The binder in this study covers a largely helical surface of Cmr5, a CRISPR type III-B/RAMP module-associated protein from Desulfitobacterium dehalogenans. Segments near the two ends of the target chain form this surface, mixing aromatic, aliphatic and charged side chains. The binder is a nanobody, numbered sequentially rather than by an antibody convention. All structures and binding outcomes here are computational predictions, not measurements.

Target sequence: MSVKSFYLERAKYAYDEIVEFKKKHSNNQSKSQSKLKSYSKSIPSYIKMNGLLATVAFLNNKRNGNDSVDKEAYKGLYDITVKWLKQAGFLKIENNDLLDSLVKSSPSKYKNVEREVLSLFTWIRRFAEGELEGED

Starting nanobody: QVQLQESGGGLVQAGGSLRLSCAVSGIRVSSAVLYWYRQAPGKQRELVAIIFTDGLKLYADSAKGRFTISRDNTKNTVYLQMDNLKPEDTAVYYCNAKHNTVSYWGQGTQVTVSS

Structure prediction before any mutation:
Amino acid sequence: MSVKSFYLERAKYAYDEIVEFKKKHSNNQSKSQSKLKSYSKSIPSYIKMNGLLATVAFLNNKRNGNDSVDKEAYKGLYDITVKWLKQAGFLKIENNDLLDSLVKSSPSKYKNVEREVLSLFTWIRRFAEGELEGED
Amino acid sequence: QVQLQESGGGLVQAGGSLRLSCAVSGIRVSSAVLYWYRQAPGKQRELVAIIFTDGLKLYADSAKGRFTISRDNTKNTVYLQMDNLKPEDTAVYYCNAKHNTVSYWGQGTQVTVSS
């Protein structure tokens, strides 16, 4: 019996989401592409230094901020992460509230989710670098 | 209009080789992500190989070391070289292209590996 490979599906998902973000934020909104590219590089390090929970709290705060360009970039990264964790079956998330779902998770589930988010962002930063417009 | 046409399938003995081709028209293979999927009778369709626009290639564990995805931008064609074939590789193989968020599928080509 062959076990389904998250490796291929994770890479495919990350690429599709980056291209969708590019399409949504083209022309007058291309500055958000540059910001998402830059922020996607920082997230893996932030997770390794401060943990997943602190990182999600940071993203949640920033996606609700006042700067429309920064807000869209952070919202993009937050939504991409939530959607993957839901569709891949890592976490049950209600009302787009990832922070609540994480605080309710068992220690072993939290660890698995953290590992998965790190793996996902390996692809997100690679494809953001290759596909998104603008300088860091 | 975008069209994908697979060819190169057939009957082969275990240990043999086949090269599948996917002729693409209406888009440039260099600007699309290309996939090979397969579906055996009674099983879910599974992703076998990907080639991204920058040339990065990824493979399912079942295909690593035996299958190679490639493309020829001049012929606008994508290939799947399949070596050391096993009976469990028997399936309909599909070419799929994703271009500007739109997905395009070929009709499939049958690969049958006898023991």

What happens when the starting design, the first parent, receives Y35Q in CDR1 and L58Y in CDR2? The mutant ranks far worse. In the parent, Tyr35 lies against target Lys12, and Leu58 against target Tyr7 and Trp123. The mutant cannot be placed reliably, so lost aromatic surface and added bulk are both only possible causes.

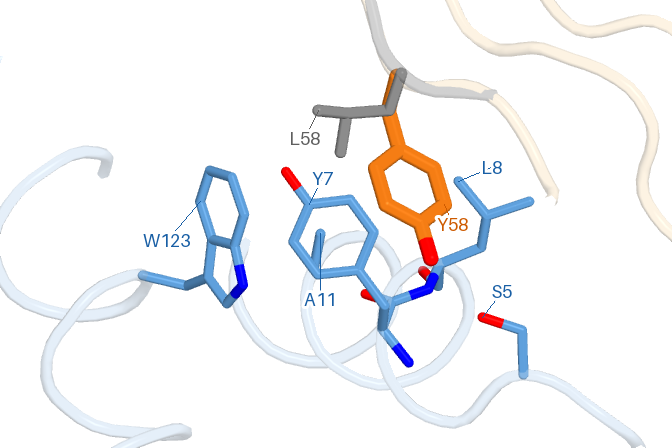
L58Y overlaid on the parent's pose near target Tyr7, Leu8 and Trp123, with the old side chain gray, the new one orange and target residues blue. The close-ups each come from a single predicted structure, whose polar contacts are dashed; the text goes by what most predictions agree on, which may be fewer bonds.

Does S31T in CDR1 make a difference? It is predicted to be tolerated, ranking about level with the parent, which stays. Neither serine nor threonine makes lasting contact with the target, so the extra methyl group apparently has nothing to engage.

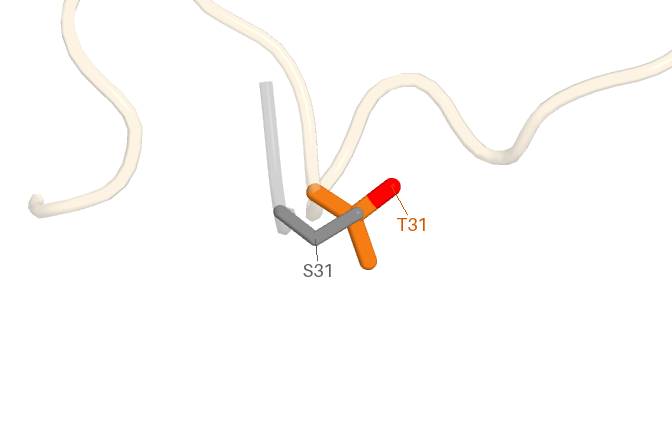
S31T, with no target residue near enough to draw.

How does Y35K fare alongside Y59H in CDR2? This mutant ranks worse and is dropped. Lys35 still meets target Lys12, and position 59 still grazes target Leu8. Elsewhere, binder Thr101 gains contact with target Val19 and Lys23, and binder Lys98 no longer sits near Lys12. Putting a positive charge in place of a ring beside Lys12 may outweigh those shifts, though Y59H could contribute.

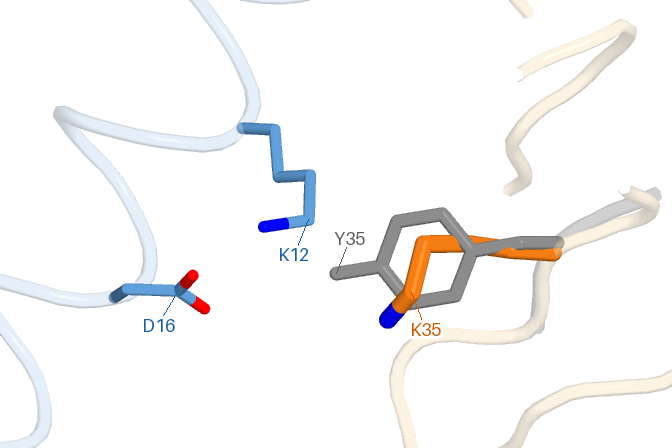
Y35K with target Lys12 and Asp16.

What does T53I do in CDR2? The ranking is essentially unchanged, and the parent remains. Thr53 brushes target Tyr15 and Glu131, while Ile53 brushes only Tyr15. A greasier side chain seems to find little to bury here.

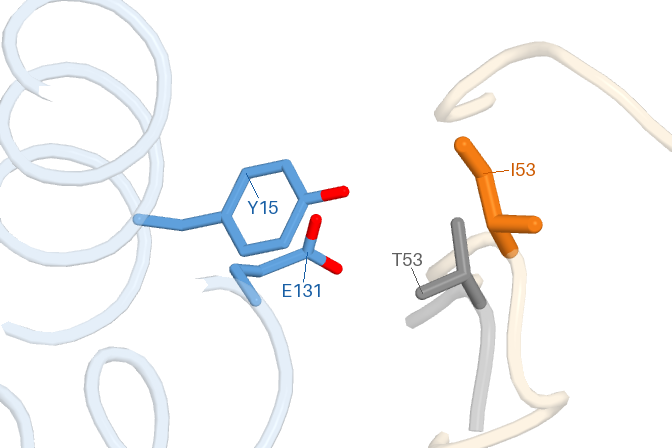
T53I with target Tyr15 and Glu131.

And the neighboring mutation, F52I? The modelled interface deteriorates sharply. Binder Phe52 nestles among target Ala11, Tyr15 and Phe127, whereas the mutant has no dependable placement. Isoleucine is also hydrophobic, so the broad, flat shape of the ring probably matters. Phe52 stays.

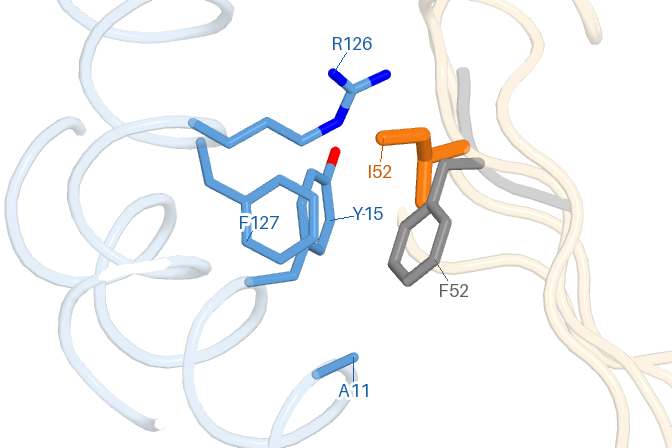
F52I with target Ala11, Tyr15 and Phe127.

What follows from F52Y at the same position? It is predicted to be advantageous, and this mutant becomes the parent. Tyr52 keeps a ring against target Tyr15 and Phe127, although the Ala11 contact drops away. Binder Thr101 gains target Val19 and Lys23, and binder Lys98 is no longer close to the like-charged target Lys12. No hydrogen bond appears for the new hydroxyl, so the benefit may come from a small resettling of the interface.

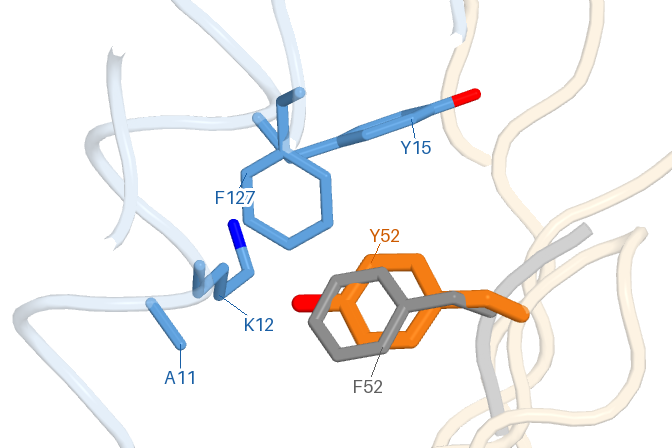
F52Y with target Ala11, Lys12, Tyr15 and Phe127.

How does this parent respond to I50Y and Y52E, both in CDR2? The pair is predicted to be severely damaging and is discarded. The parent's Ile50 rests on target Leu8 and its Tyr52 on target Tyr15 and Phe127, but the mutant yields no convincing complex. Glutamate plausibly brings charge into an aromatic patch, while tyrosine at 50 may crowd Leu8.

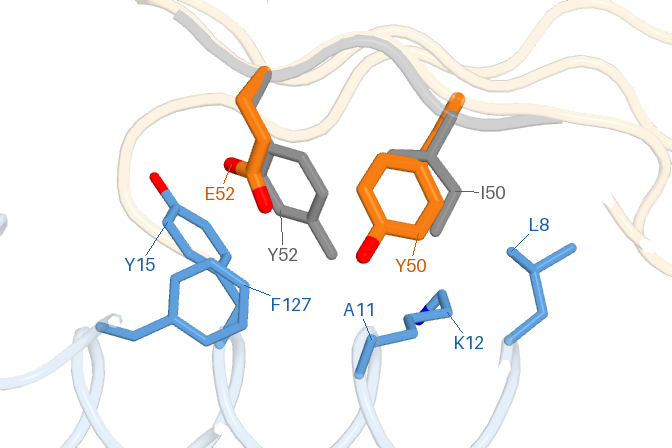
Y52E and I50Y overlaid on the parent's pose, with target Leu8, Tyr15 and Phe127.

What comes of combining L34F in CDR1 with K98L in CDR3? The modelled interface improves, and both mutations carry forward. Binder Lys98 gives up its salt bridge to target Asp16, and Leu98 leans on target Tyr15 instead. Covering that ring may be worth more than a charge pair that competes with water. Position 34 has no persistent target contact before or after, but it could act indirectly, so the credit cannot be assigned.

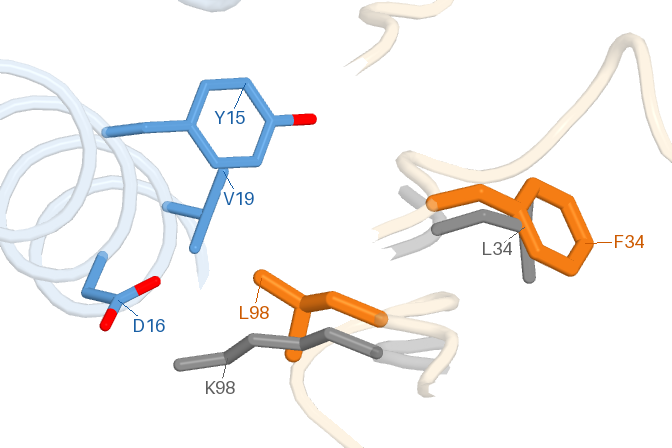
K98L and L34F with target Tyr15, Asp16 and Val19.

Where do L56Q and L58Y in CDR2 leave the design? It ranks far worse, so both leucines stay. In the parent, Leu56 lies along target Trp123 and Arg126, and Leu58 now meets target Tyr7, Leu8 and Trp123. The mutant's position on the target is uncertain. Added polarity at 56, added bulk at 58, or both may disturb the hydrophobic fit around Trp123.

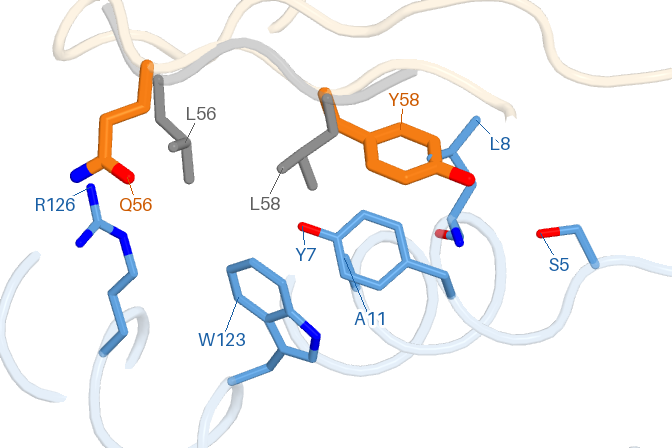
L58Y and L56Q overlaid on the parent's pose, with target Tyr7, Leu8, Trp123 and Arg126.

What about L58I with Y59L? The pair is predicted to be strongly damaging and is not kept. Ile58 reaches the same target residues as leucine, namely Tyr7, Leu8 and Trp123, while position 59 loses only a glancing touch on Tyr7. These contacts do not explain so large a drop.

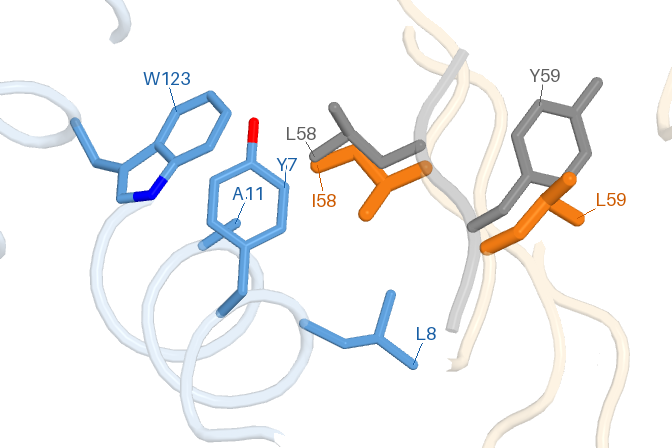
L58I and Y59L with target Tyr7, Leu8 and Trp123.

How does L58F perform alone? Here the modelled interface deteriorates greatly, and the parent stands. Leucine's fit among target Tyr7, Leu8 and Trp123 gives way to no trustworthy arrangement. This single mutation suggests that the space is too tight for a ring, which agrees with both mutants containing L58Y.

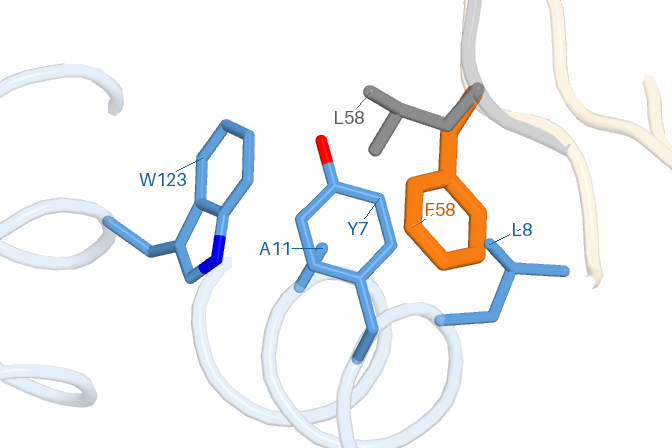
L58F overlaid on the parent's pose, with target Tyr7, Leu8 and Trp123.

What if L58I comes with T53S instead? The mutant ranks worse and is set aside. Ser53, like threonine, just skims target Glu131, and Ile58 again keeps leucine's partners. Both Ile58 mutants lose ground, hinting that branching next to the backbone fits poorly here, though neither isolates that mutation.

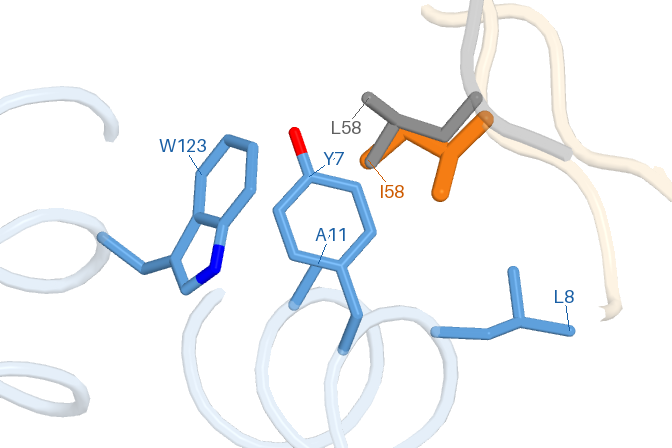
L58I with target Tyr7, Leu8, Ala11 and Trp123.

What is the effect of Y35H together with Y59R? It is predicted to be highly damaging, and both tyrosines remain. The parent's Tyr35 covers target Lys12 and its Tyr59 grazes target Tyr7 and Leu8, while the mutant cannot be positioned with confidence. Every replacement of Tyr35 accompanies a loss, perhaps because its large ring suits the hydrocarbon stem of Lys12, but each comes with a second mutation.

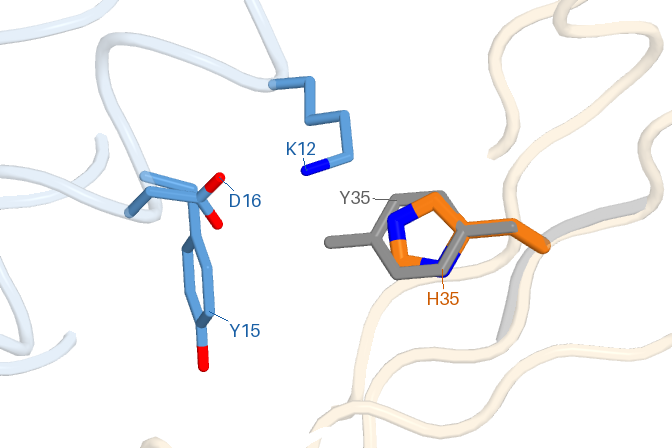
Y35H overlaid on the parent's pose, with target Lys12, Tyr15 and Asp16.

How do I50L and Y52K compare with the parent? Together they rank far worse, and neither is retained. No credible binding mode replaces the contacts of binder Ile50 with target Leu8 and binder Tyr52 with target Tyr15 and Phe127. I50L may contribute, but the losses with isoleucine, glutamate and lysine at 52 all fit a need for an aromatic ring.

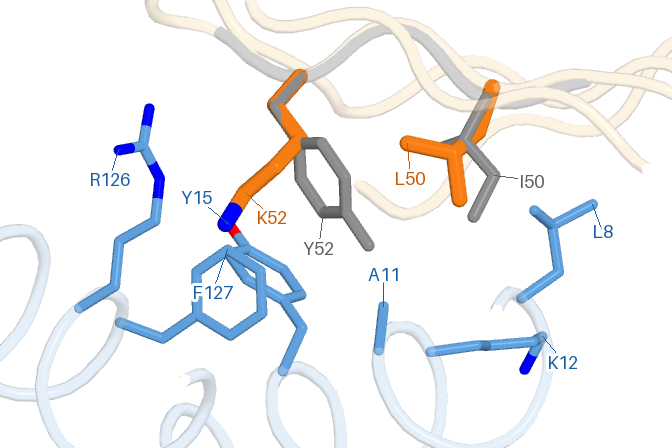
Y52K and I50L overlaid on the parent's pose, with target Leu8, Tyr15 and Phe127.

What results from T53K in CDR2 with N100G in CDR3? The mutant ranks better and becomes the parent. Where Thr53 only skims target Glu131, Lys53 forms a salt bridge with it. Lysine offers reach and charge that isoleucine and serine lack, which may explain the gain. However, Gly100 lightly touches target Val19 where Asn100 has no steady partner, and glycine may also relax the loop, so either mutation could be responsible.

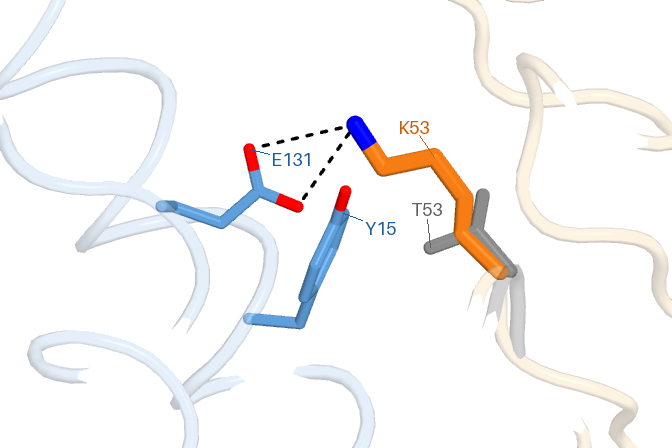
T53K with target Tyr15 and Glu131.

This last mutant is the best overall. It carries L34F, F52Y, T53K, K98L and N100G, ranks far better than the start, and has a confidently predicted interface.

Final nanobody: QVQLQESGGGLVQAGGSLRLSCAVSGIRVSSAVFYWYRQAPGKQRELVAIIYKDGLKLYADSAKGRFTISRDNTKNTVYLQMDNLKPEDTAVYYCNALHGTVSYWGQGTQVTVSS

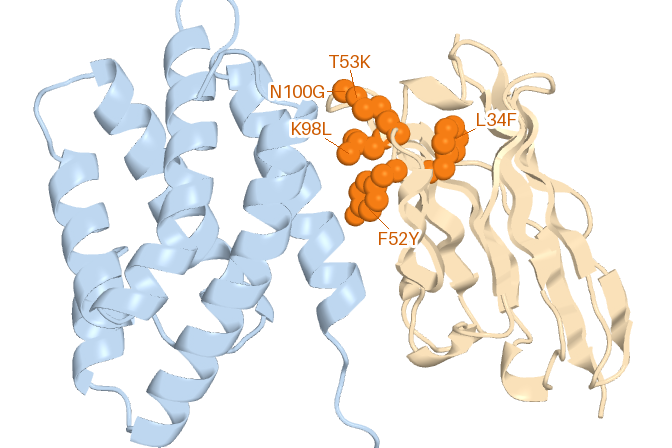
The whole final complex, with the target pale blue, the binder pale orange and side chains that differ from the start as orange spheres.

Against this target, the predictions favor a closely fitted hydrophobic center. That means an aromatic ring at binder position 52, preferably tyrosine, against target Tyr15 and Phe127, and leucine at 58 among target Tyr7, Leu8 and Trp123. On the weaker evidence of paired mutations, they also favor binder Tyr35 on target Lys12, Ile50 on target Leu8, Leu56 on target Trp123, and Leu98 joining binder Val33 on target Tyr15.

Around that center, the favored design has complementary polar groups: binder Lys53 and Asp54 pair with target Glu131 and Arg126 respectively, and binder Thr101 hydrogen bonds to target Lys23. The predictions argue against removing the ring at 52 or adding one at 58 and, less certainly, against isoleucine at 58, a polar residue at 56, or replacing Tyr35.